# Fitting an antibody Fv to a tautomerase-like protein

How does an antibody cover a surface where oily side chains sit directly beside charged ones? The target, a 4-oxalocrotonate tautomerase-like domain-containing protein from Alphaproteobacteria, poses this problem with a helical patch that mixes methionine, tryptophan and proline with aspartates and arginine, flanked by loops.

Target sequence: MPHVMLHLAAGRSEAEKRRLADALADAVTAAIGSPADTISVAIEDVPMDDWPQFHRREIVARPALLFRPPGYTL

Starting Fv: VH: QVQLVQSGAEVKKPGASVKVSCKASGYDFDFYLINWMRQAPGQGLEWMGWIRAANGETTYADKFQGRVTFTLDTSISTAYMELSRLRSDDTAVYYCARGFKFGELYVVAKWGQGTLVTVSS VL: DVVMTQSPLSLPVTLGQPASISCRSSQSLLNSIGLNMLHWYLQKPGQSPQLLIYLGQYRNWGVPDRFSGSGSGTDFTLKISRVEAEDVGVYYCMQALQTPATFGQGTKLEIK

Predicted starting complex, target first:
Amino acid sequence: MPHVMLHLAAGRSEAEKRRLADALADAVTAAIGSPADTISVAIEDVPMDDWPQFHRREIVARPALLFRPPGYTL
Amino acid sequence: QVQLVQSGAEVKKPGASVKVSCKASGYDFDFYLINWMRQAPGQGLEWMGWIRAANGETTYADKFQGRVTFTLDTSISTAYMELSRLRSDDTAVYYCARGFKFGELYVVAKWGQGTLVTVSS
Amino acid sequence: DVVMTQSPLSLPVTLGQPASISCRSSQSLLNSIGLNMLHWYLQKPGQSPQLLIYLGQYRNWGVPDRFSGSGSGTDFTLKISRVEAEDVGVYYCMQALQTPATFGQGTKLEIK
């Protein structure tokens, strides 16, 4: 029963987000074999000008959860 | 809610200096830049530079280099812009604005209310 | 310095009709990772500027979907699909690629 929560800088269309959600679900099936009907995907927009605070609170502060670190630094 | 509150209007004579304050609230001051822009009456916007709140690093537009100084008082989350040797063509509304830089990305979003500086004999 | 040129400089529009504003830069605004370093601002009468569109195409938080940005490299367009009274003001493009950051001259949008 995988659930994917993606935080995304705001400004993309609903259609782009739908395509992204489908691609994420496909990647979960391909990587760990979960059936498509067991996968849910949520996308939450983050205001771009709040990204530095989001990055600090959700990425830097949670190193044990971070399986792929970002290529950028603060 | 993010706020940038600037000091009040100033009237100065040519040759004087002015120091405008920009008090930030509602966010972690150290994670952002404070940018400074100005707008002469009836004219467009002009970028003056920025200061990085975390460490005081500055960048100035060449036009203002040697006349402008950006400083901080981090204990009260406040940035300052001082412009010296004022001329009548420095009459403008001066804005501070919160922005950030991440690698190749530079964005400026939230602006203060502006401070009118009038330079006249 | 990168020169930013807007057209038109004055834009009278009938309520409910579309509007389009052009911004051209003297050099490409694409950065090394393929992002257009171009932002659009609206300055309503008596107010400070507010960010509308960032990186050429993304709507800032709270900006209505009647606003859209397009273009790449040197040519950029801001469109309003249906102009409302609250859209009155001066629109500026800003390049954020090179120091000094520079603005277009502004486009004054008015209801006729």

Heavy-chain residues carry the prefix H:, light-chain residues L:, and target residues none. Numbering is sequential along each chain. All structures and binding changes here are computed, and none is measured. Each mutant is compared with the working design, the best so far, which is initially the starting Fv.

## H:F102D + L:Y58F

The predicted effect of this pair on binding is detrimental. In CDR-H3, H:F102 rests against W51, P52, Y72 and L74, while L:Y58 in CDR-L2 lies along G11 and R12 and hydrogen-bonds to R12. The mutant has no reliable pose, but a charge among those hydrophobic residues is a plausible cost.

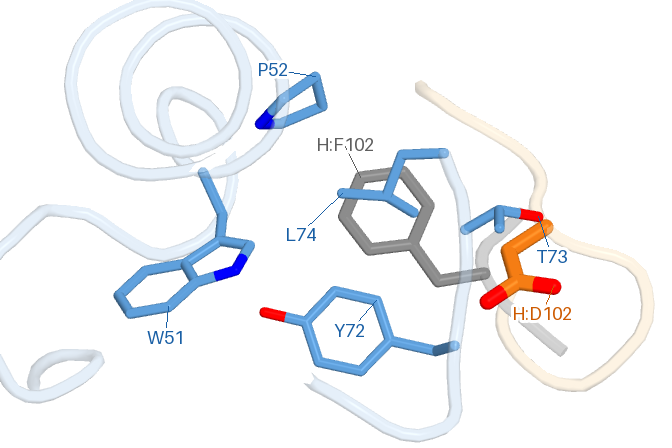
H:F102D near W51, P52, Y72 and L74, with the old side chain gray, the new one orange and target residues blue. In every panel, a dashed line is a polar contact in that particular model; the discussion ignores those that don't recur across predictions.

## H:Y32F + L:Y54R

The computed change in binding for these edits is a decrease. Both tyrosines hydrogen-bond to target backbone, H:Y32 of CDR-H1 at D49 and the framework residue L:Y54 at A10. Losing those bonds may matter, though the mutant's placement is too uncertain to tell.

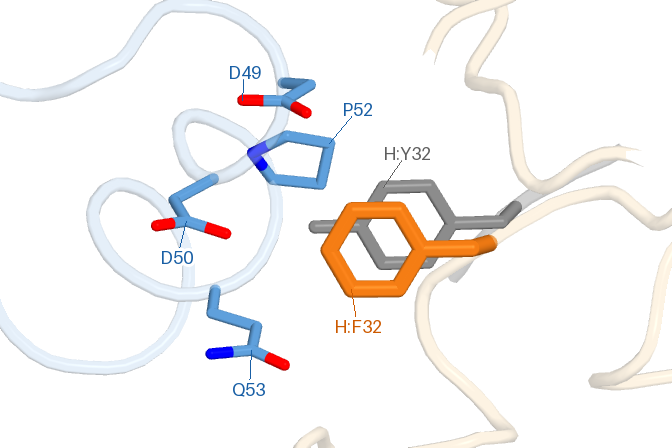
H:Y32F beside D49, D50, P52 and Q53.

## H:D28E + H:F100R

Applied to the working design, this pair is predicted to disfavor binding. H:D28 forms a salt bridge with R57, and H:F100 covers M48, D49 and P52. Arginine may replace that ring poorly, but no dependable pose emerges, and the edits cannot be separated.

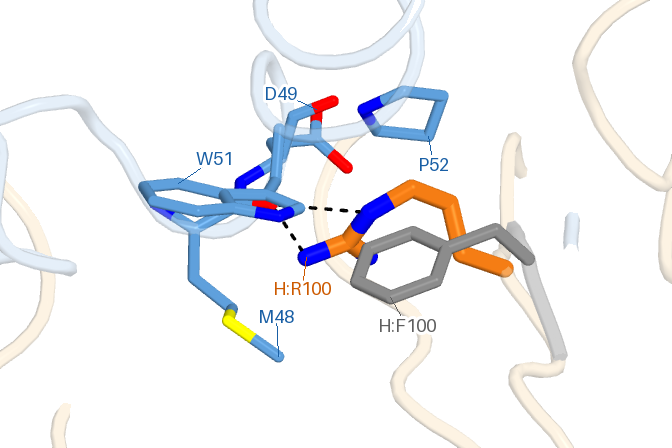
H:F100R with M48, D49, W51 and P52.

## H:F100Y + L:Y54F

The modelled effect of these edits is detrimental. Both original rings touch M48; one gains a hydroxyl and the other loses one. Removing the bond from L:Y54 to A10 could be responsible, although the new contacts cannot be established.

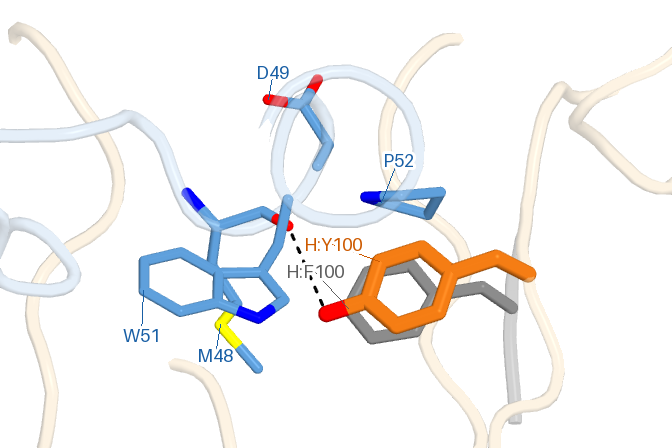
H:F100Y with M48, D49, W51 and P52.

## H:V107F + L:R59I

Predicted binding increases with this pair. H:V107 in CDR-H3 makes no consistent target contact, whereas phenylalanine reaches M48 and D49, probably filling a gap. Position L:59 only grazes A10 and G11, before and after. Both edits enter the working design.

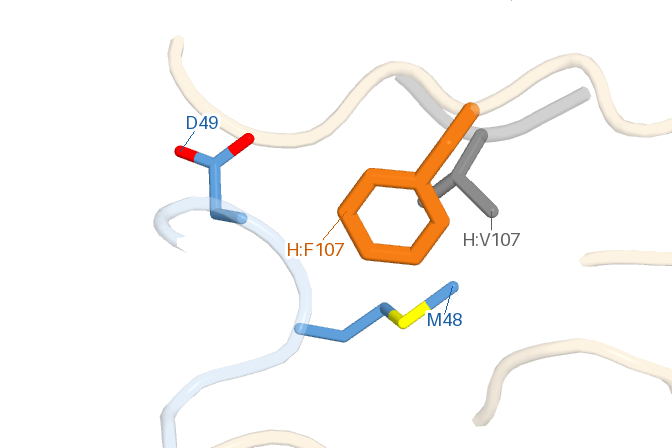
H:V107F next to M48 and D49.

## H:F31I + L:Y58F

On the working design, these edits are roughly binding-neutral in the prediction. Isoleucine keeps the contacts of H:F31 with Q53 and R56 and adds P52, while L:F58 stays against G11 and R12 without the hydrogen bond. Elsewhere, H:D28 gains a salt bridge to R56 and H:F102 loses W51 and P52, so gains and losses may cancel. Neither edit is kept.

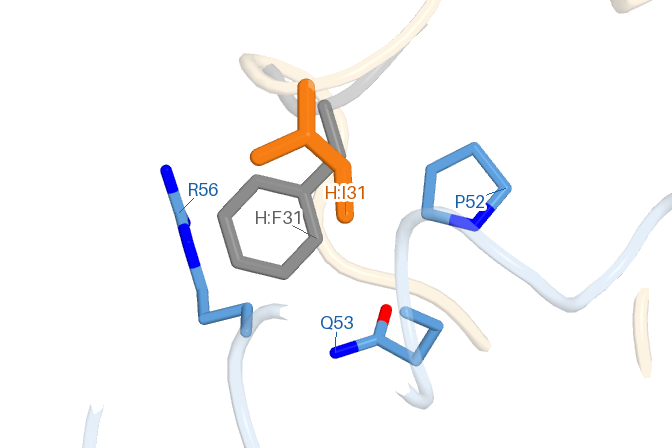
H:F31I beside P52, Q53 and R56.

## H:F107V

The expected effect of this reversion on binding is unfavorable. Valine merely brushes M48, where phenylalanine covers M48 and D49. Because L:I59 stays in place, the comparison shows that the ring contributes in its own right.

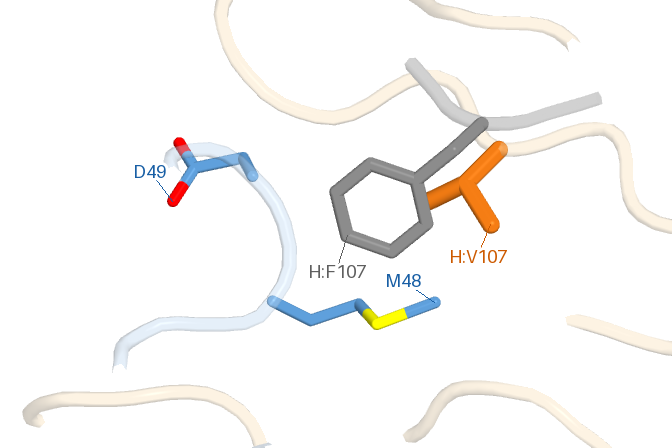
H:F107V next to M48 and D49.

## H:F31L + L:Y54K

Computed binding drops sharply for this pair, and the complex cannot be placed with confidence. H:F31 normally leans on Q53 and R56, while L:Y54 touches M48 and bonds to A10. Trading that tyrosine for a flexible cation is a plausible cause, though this mutant does not isolate it.

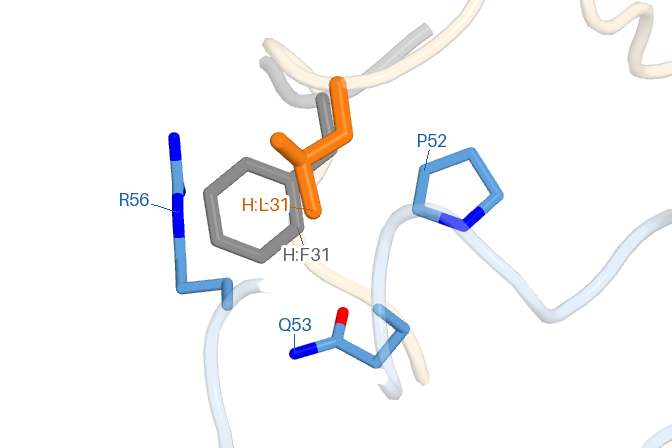
H:F31L beside P52, Q53 and R56.

## H:F102M

Applied to the working design, H:F102M is predicted to favor binding. Methionine gives up P52 but retains W51, Y72 and L74. Meanwhile H:F100 reaches L74, and H:G103 forms a backbone-to-backbone hydrogen bond with T73. A flexible, nonpolar side chain seems to let CDR-H3 settle against the target's C-terminal loop. The edit is carried forward.

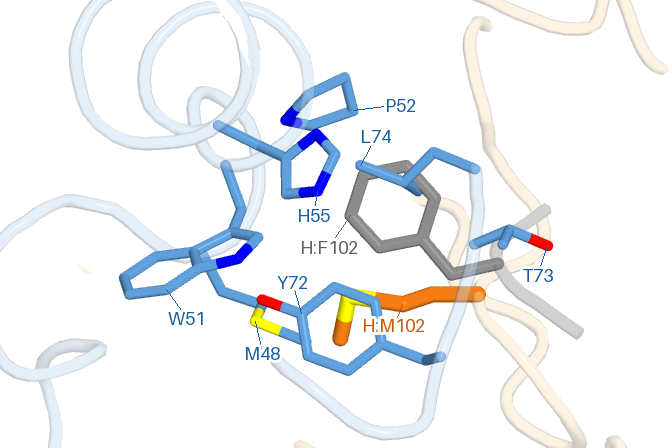
H:F102M among W51, P52, Y72, T73 and L74.

## H:R98K + L:I59L

The predicted effect of this pair is strongly detrimental. H:R98 forms salt bridges with D49 and D50 and bonds to the D49 backbone; of these links, lysine keeps only the D49 bridge. Leucine loses the backbone hydrogen bond that L:I59 now makes with G11, and H:F100 slips off D49 and L74. Arginine's broad guanidinium probably spans the acids better, but either edit could contribute.

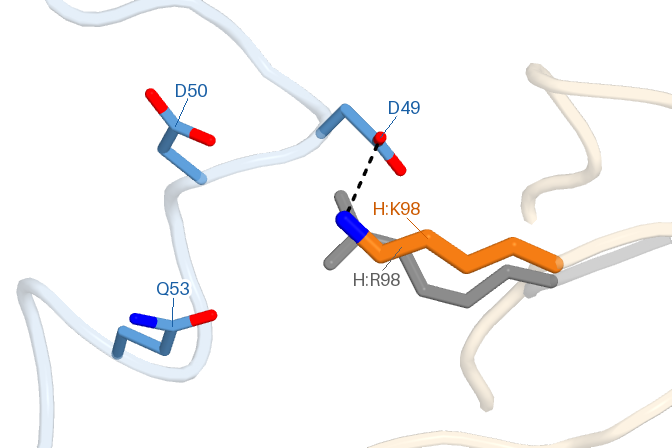
H:R98K near D49, D50 and Q53.

## H:M102F + L:Y54W

The modelled change in binding here is a large decrease. Restoring phenylalanine adds contact with M48, but the H:G103 bond to T73 and the H:F100 contact with L74 disappear. Tryptophan preserves the contacts of L:Y54 and adds A9, so any cost of its bulk is not evident from the contacts.

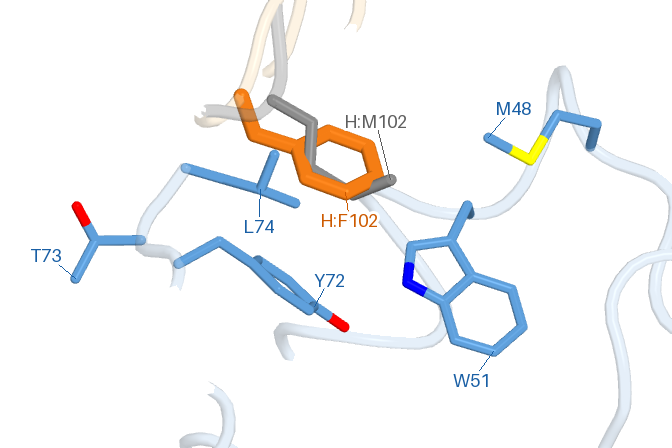
H:M102F among M48, W51, Y72, T73 and L74.

## H:Y32Q

In the working design, this edit is expected to disfavor binding. Tyrosine lies against P52 and Q53 and hydrogen-bonds to Q53 and the D49 backbone, whereas glutamine holds no lasting contact. H:Y27 picks up D49 and D50, apparently too little compensation, and H:R98 loses its bridge to D50.

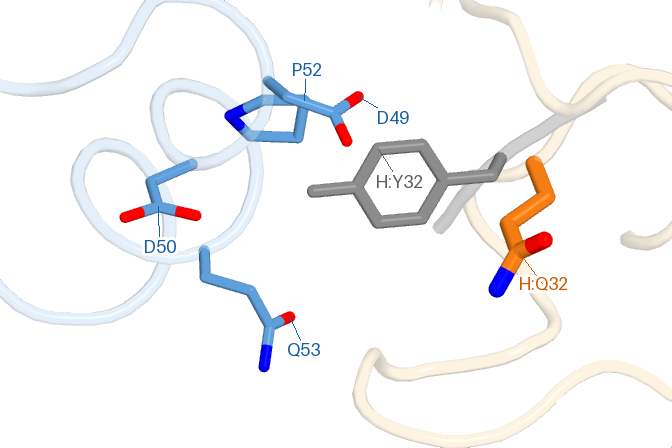
H:Y32Q beside D49, D50, P52 and Q53.

## H:F107N

The computed effect of H:F107N on binding is severely detrimental. The small polar amide only skims M48, and H:F100 loses D49 and L74. A new salt bridge from H:K110 to D49 does not rescue the mutant, suggesting that nonpolar cover matters more here than another charge pair.

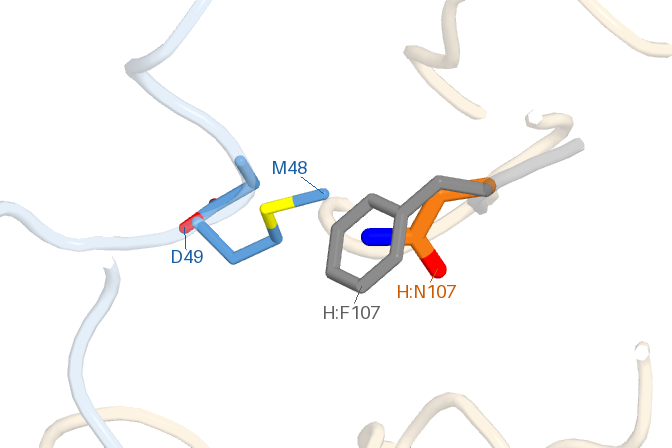
H:F107N next to M48 and D49.

## H:Y32F

Predicted binding decreases with H:Y32F alone. The ring still meets P52 and Q53, but the hydrogen bonds to D49 and Q53 vanish, as does the H:R98 bridge to D50. Taken with the glutamine mutant, this suggests that the position needs a hydroxyl held in place by a ring.

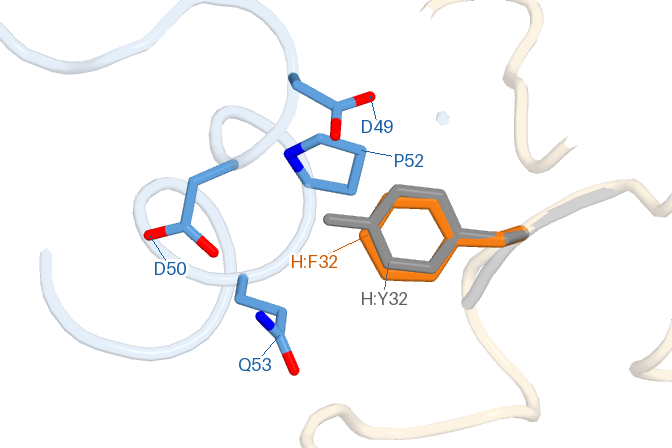
H:Y32F with D49, D50, P52 and Q53.

## H:F107W

Applied to the working design, H:F107W disfavors binding in the model. Tryptophan covers M48 and D49 as phenylalanine does, and even adds a hydrogen bond to D49. The contacts do not explain the decline; the indole may simply be too large.

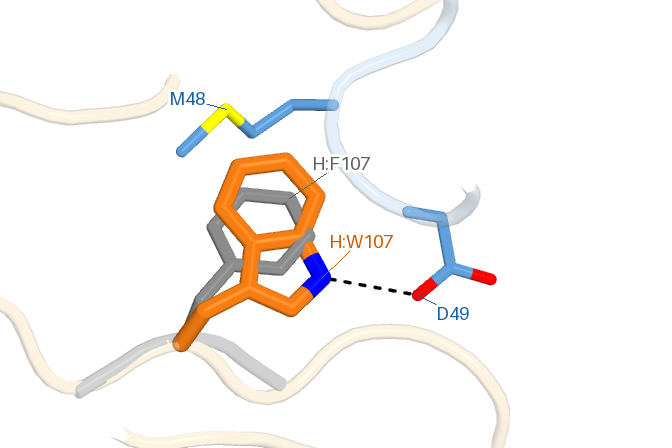
H:F107W next to M48 and D49.

## L:Y58F

The predicted effect of this edit is about neutral. The ring remains against G11 and R12 while the hydrogen bond to R12 goes, so that bond appears to add little, perhaps because water can replace it. The working design keeps tyrosine.

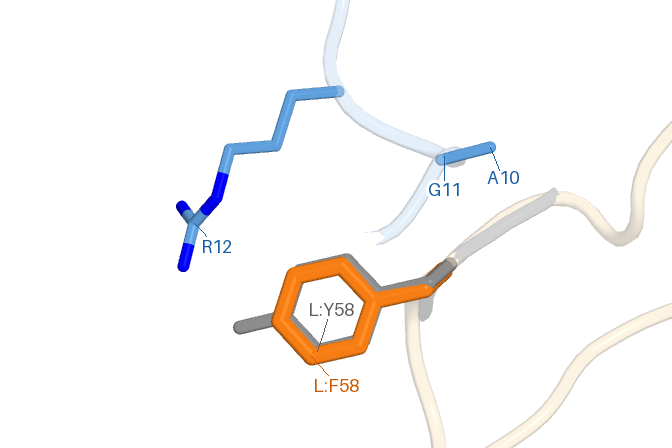
L:Y58F alongside A10, G11 and R12.

## H:F31L + H:L105I

The computed change in binding for this pair is an increase. H:L31 adds P52 to the contacts with Q53 and R56, and both H:D28 and H:D30 gain salt bridges to R56. Position H:105 has only glancing contact with M48 either way. A closer fit of CDR-H1 may explain the gain, but neither edit is tested alone. Both are kept.

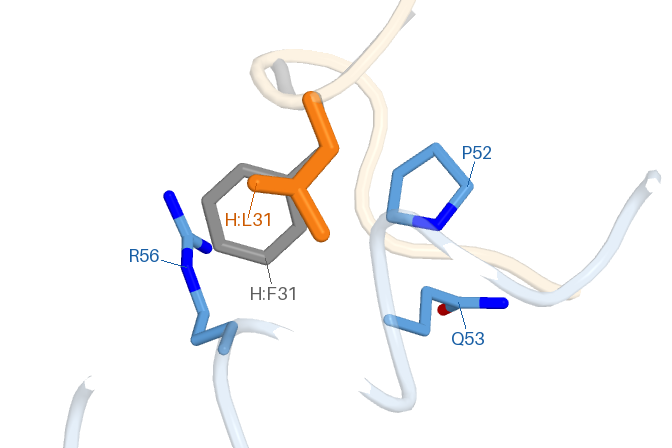
H:F31L with P52, Q53 and R56.

## H:M102D + L:Y58K

On the working design, these edits are predicted to disfavor binding heavily. Aspartate keeps L74 but loses W51 and Y72, and the H:G103 bond to T73 breaks. Lysine replaces ring packing with a positive charge close to R12. Both charges look mismatched, though their shares of the loss are unknown.

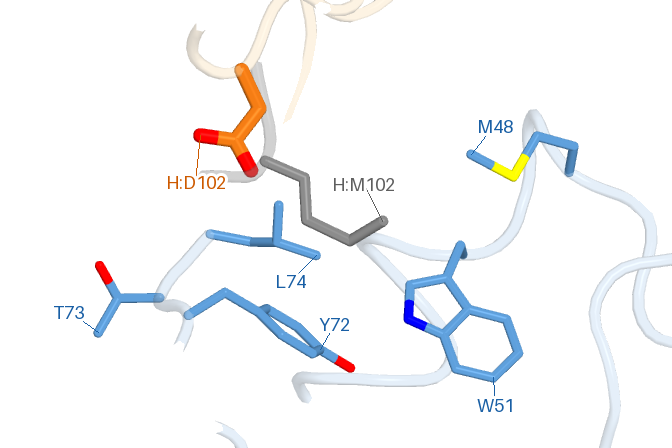
H:M102D among W51, Y72, T73 and L74.

## What this target wants from a binder

The best design carries H:F31L + H:F102M + H:L105I + H:V107F + L:R59I, and its predicted binding ranks far above that of the start.

Final Fv: VH: QVQLVQSGAEVKKPGASVKVSCKASGYDFDLYLINWMRQAPGQGLEWMGWIRAANGETTYADKFQGRVTFTLDTSISTAYMELSRLRSDDTAVYYCARGFKMGEIYFVAKWGQGTLVTVSS VL: DVVMTQSPLSLPVTLGQPASISCRSSQSLLNSIGLNMLHWYLQKPGQSPQLLIYLGQYINWGVPDRFSGSGSGTDFTLKISRVEAEDVGVYYCMQALQTPATFGQGTKLEIK

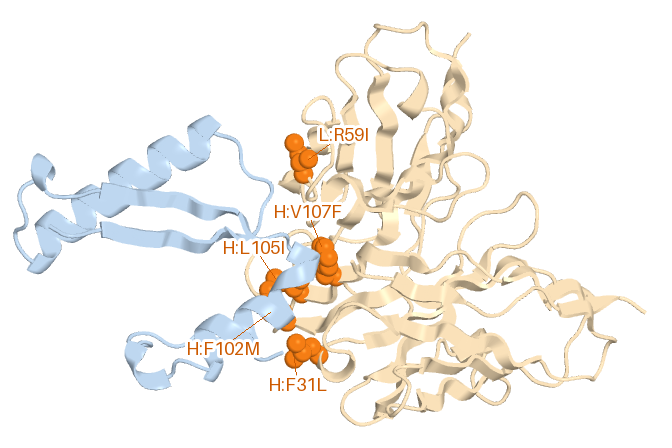
The whole final complex, with the target pale blue, the binder pale orange and side chains that differ from the start as orange spheres.

The predictions favor nonpolar cover from CDR-H3. Phenylalanines at H:100 and H:107 lie over M48 and D49, and at H:107 phenylalanine outranks valine, asparagine and tryptophan. Methionine suits H:102, against W51, Y72 and L74, and comes with a neighboring backbone bond to T73.

Around the aspartates, the favored designs keep tyrosine at H:32 and arginine at H:98. Leucine at H:31, with acidic neighbors facing R56, does well alongside H:I105. In the light chain, either tyrosine or phenylalanine serves at L:58, while every mutant replacing L:Y54 ranks lower, always with a second edit present.

The predictions argue against aspartate in the hydrophobic patch at H:102, a positive charge beside R12, and removing the hydroxyl at H:32, though only the last is tested alone.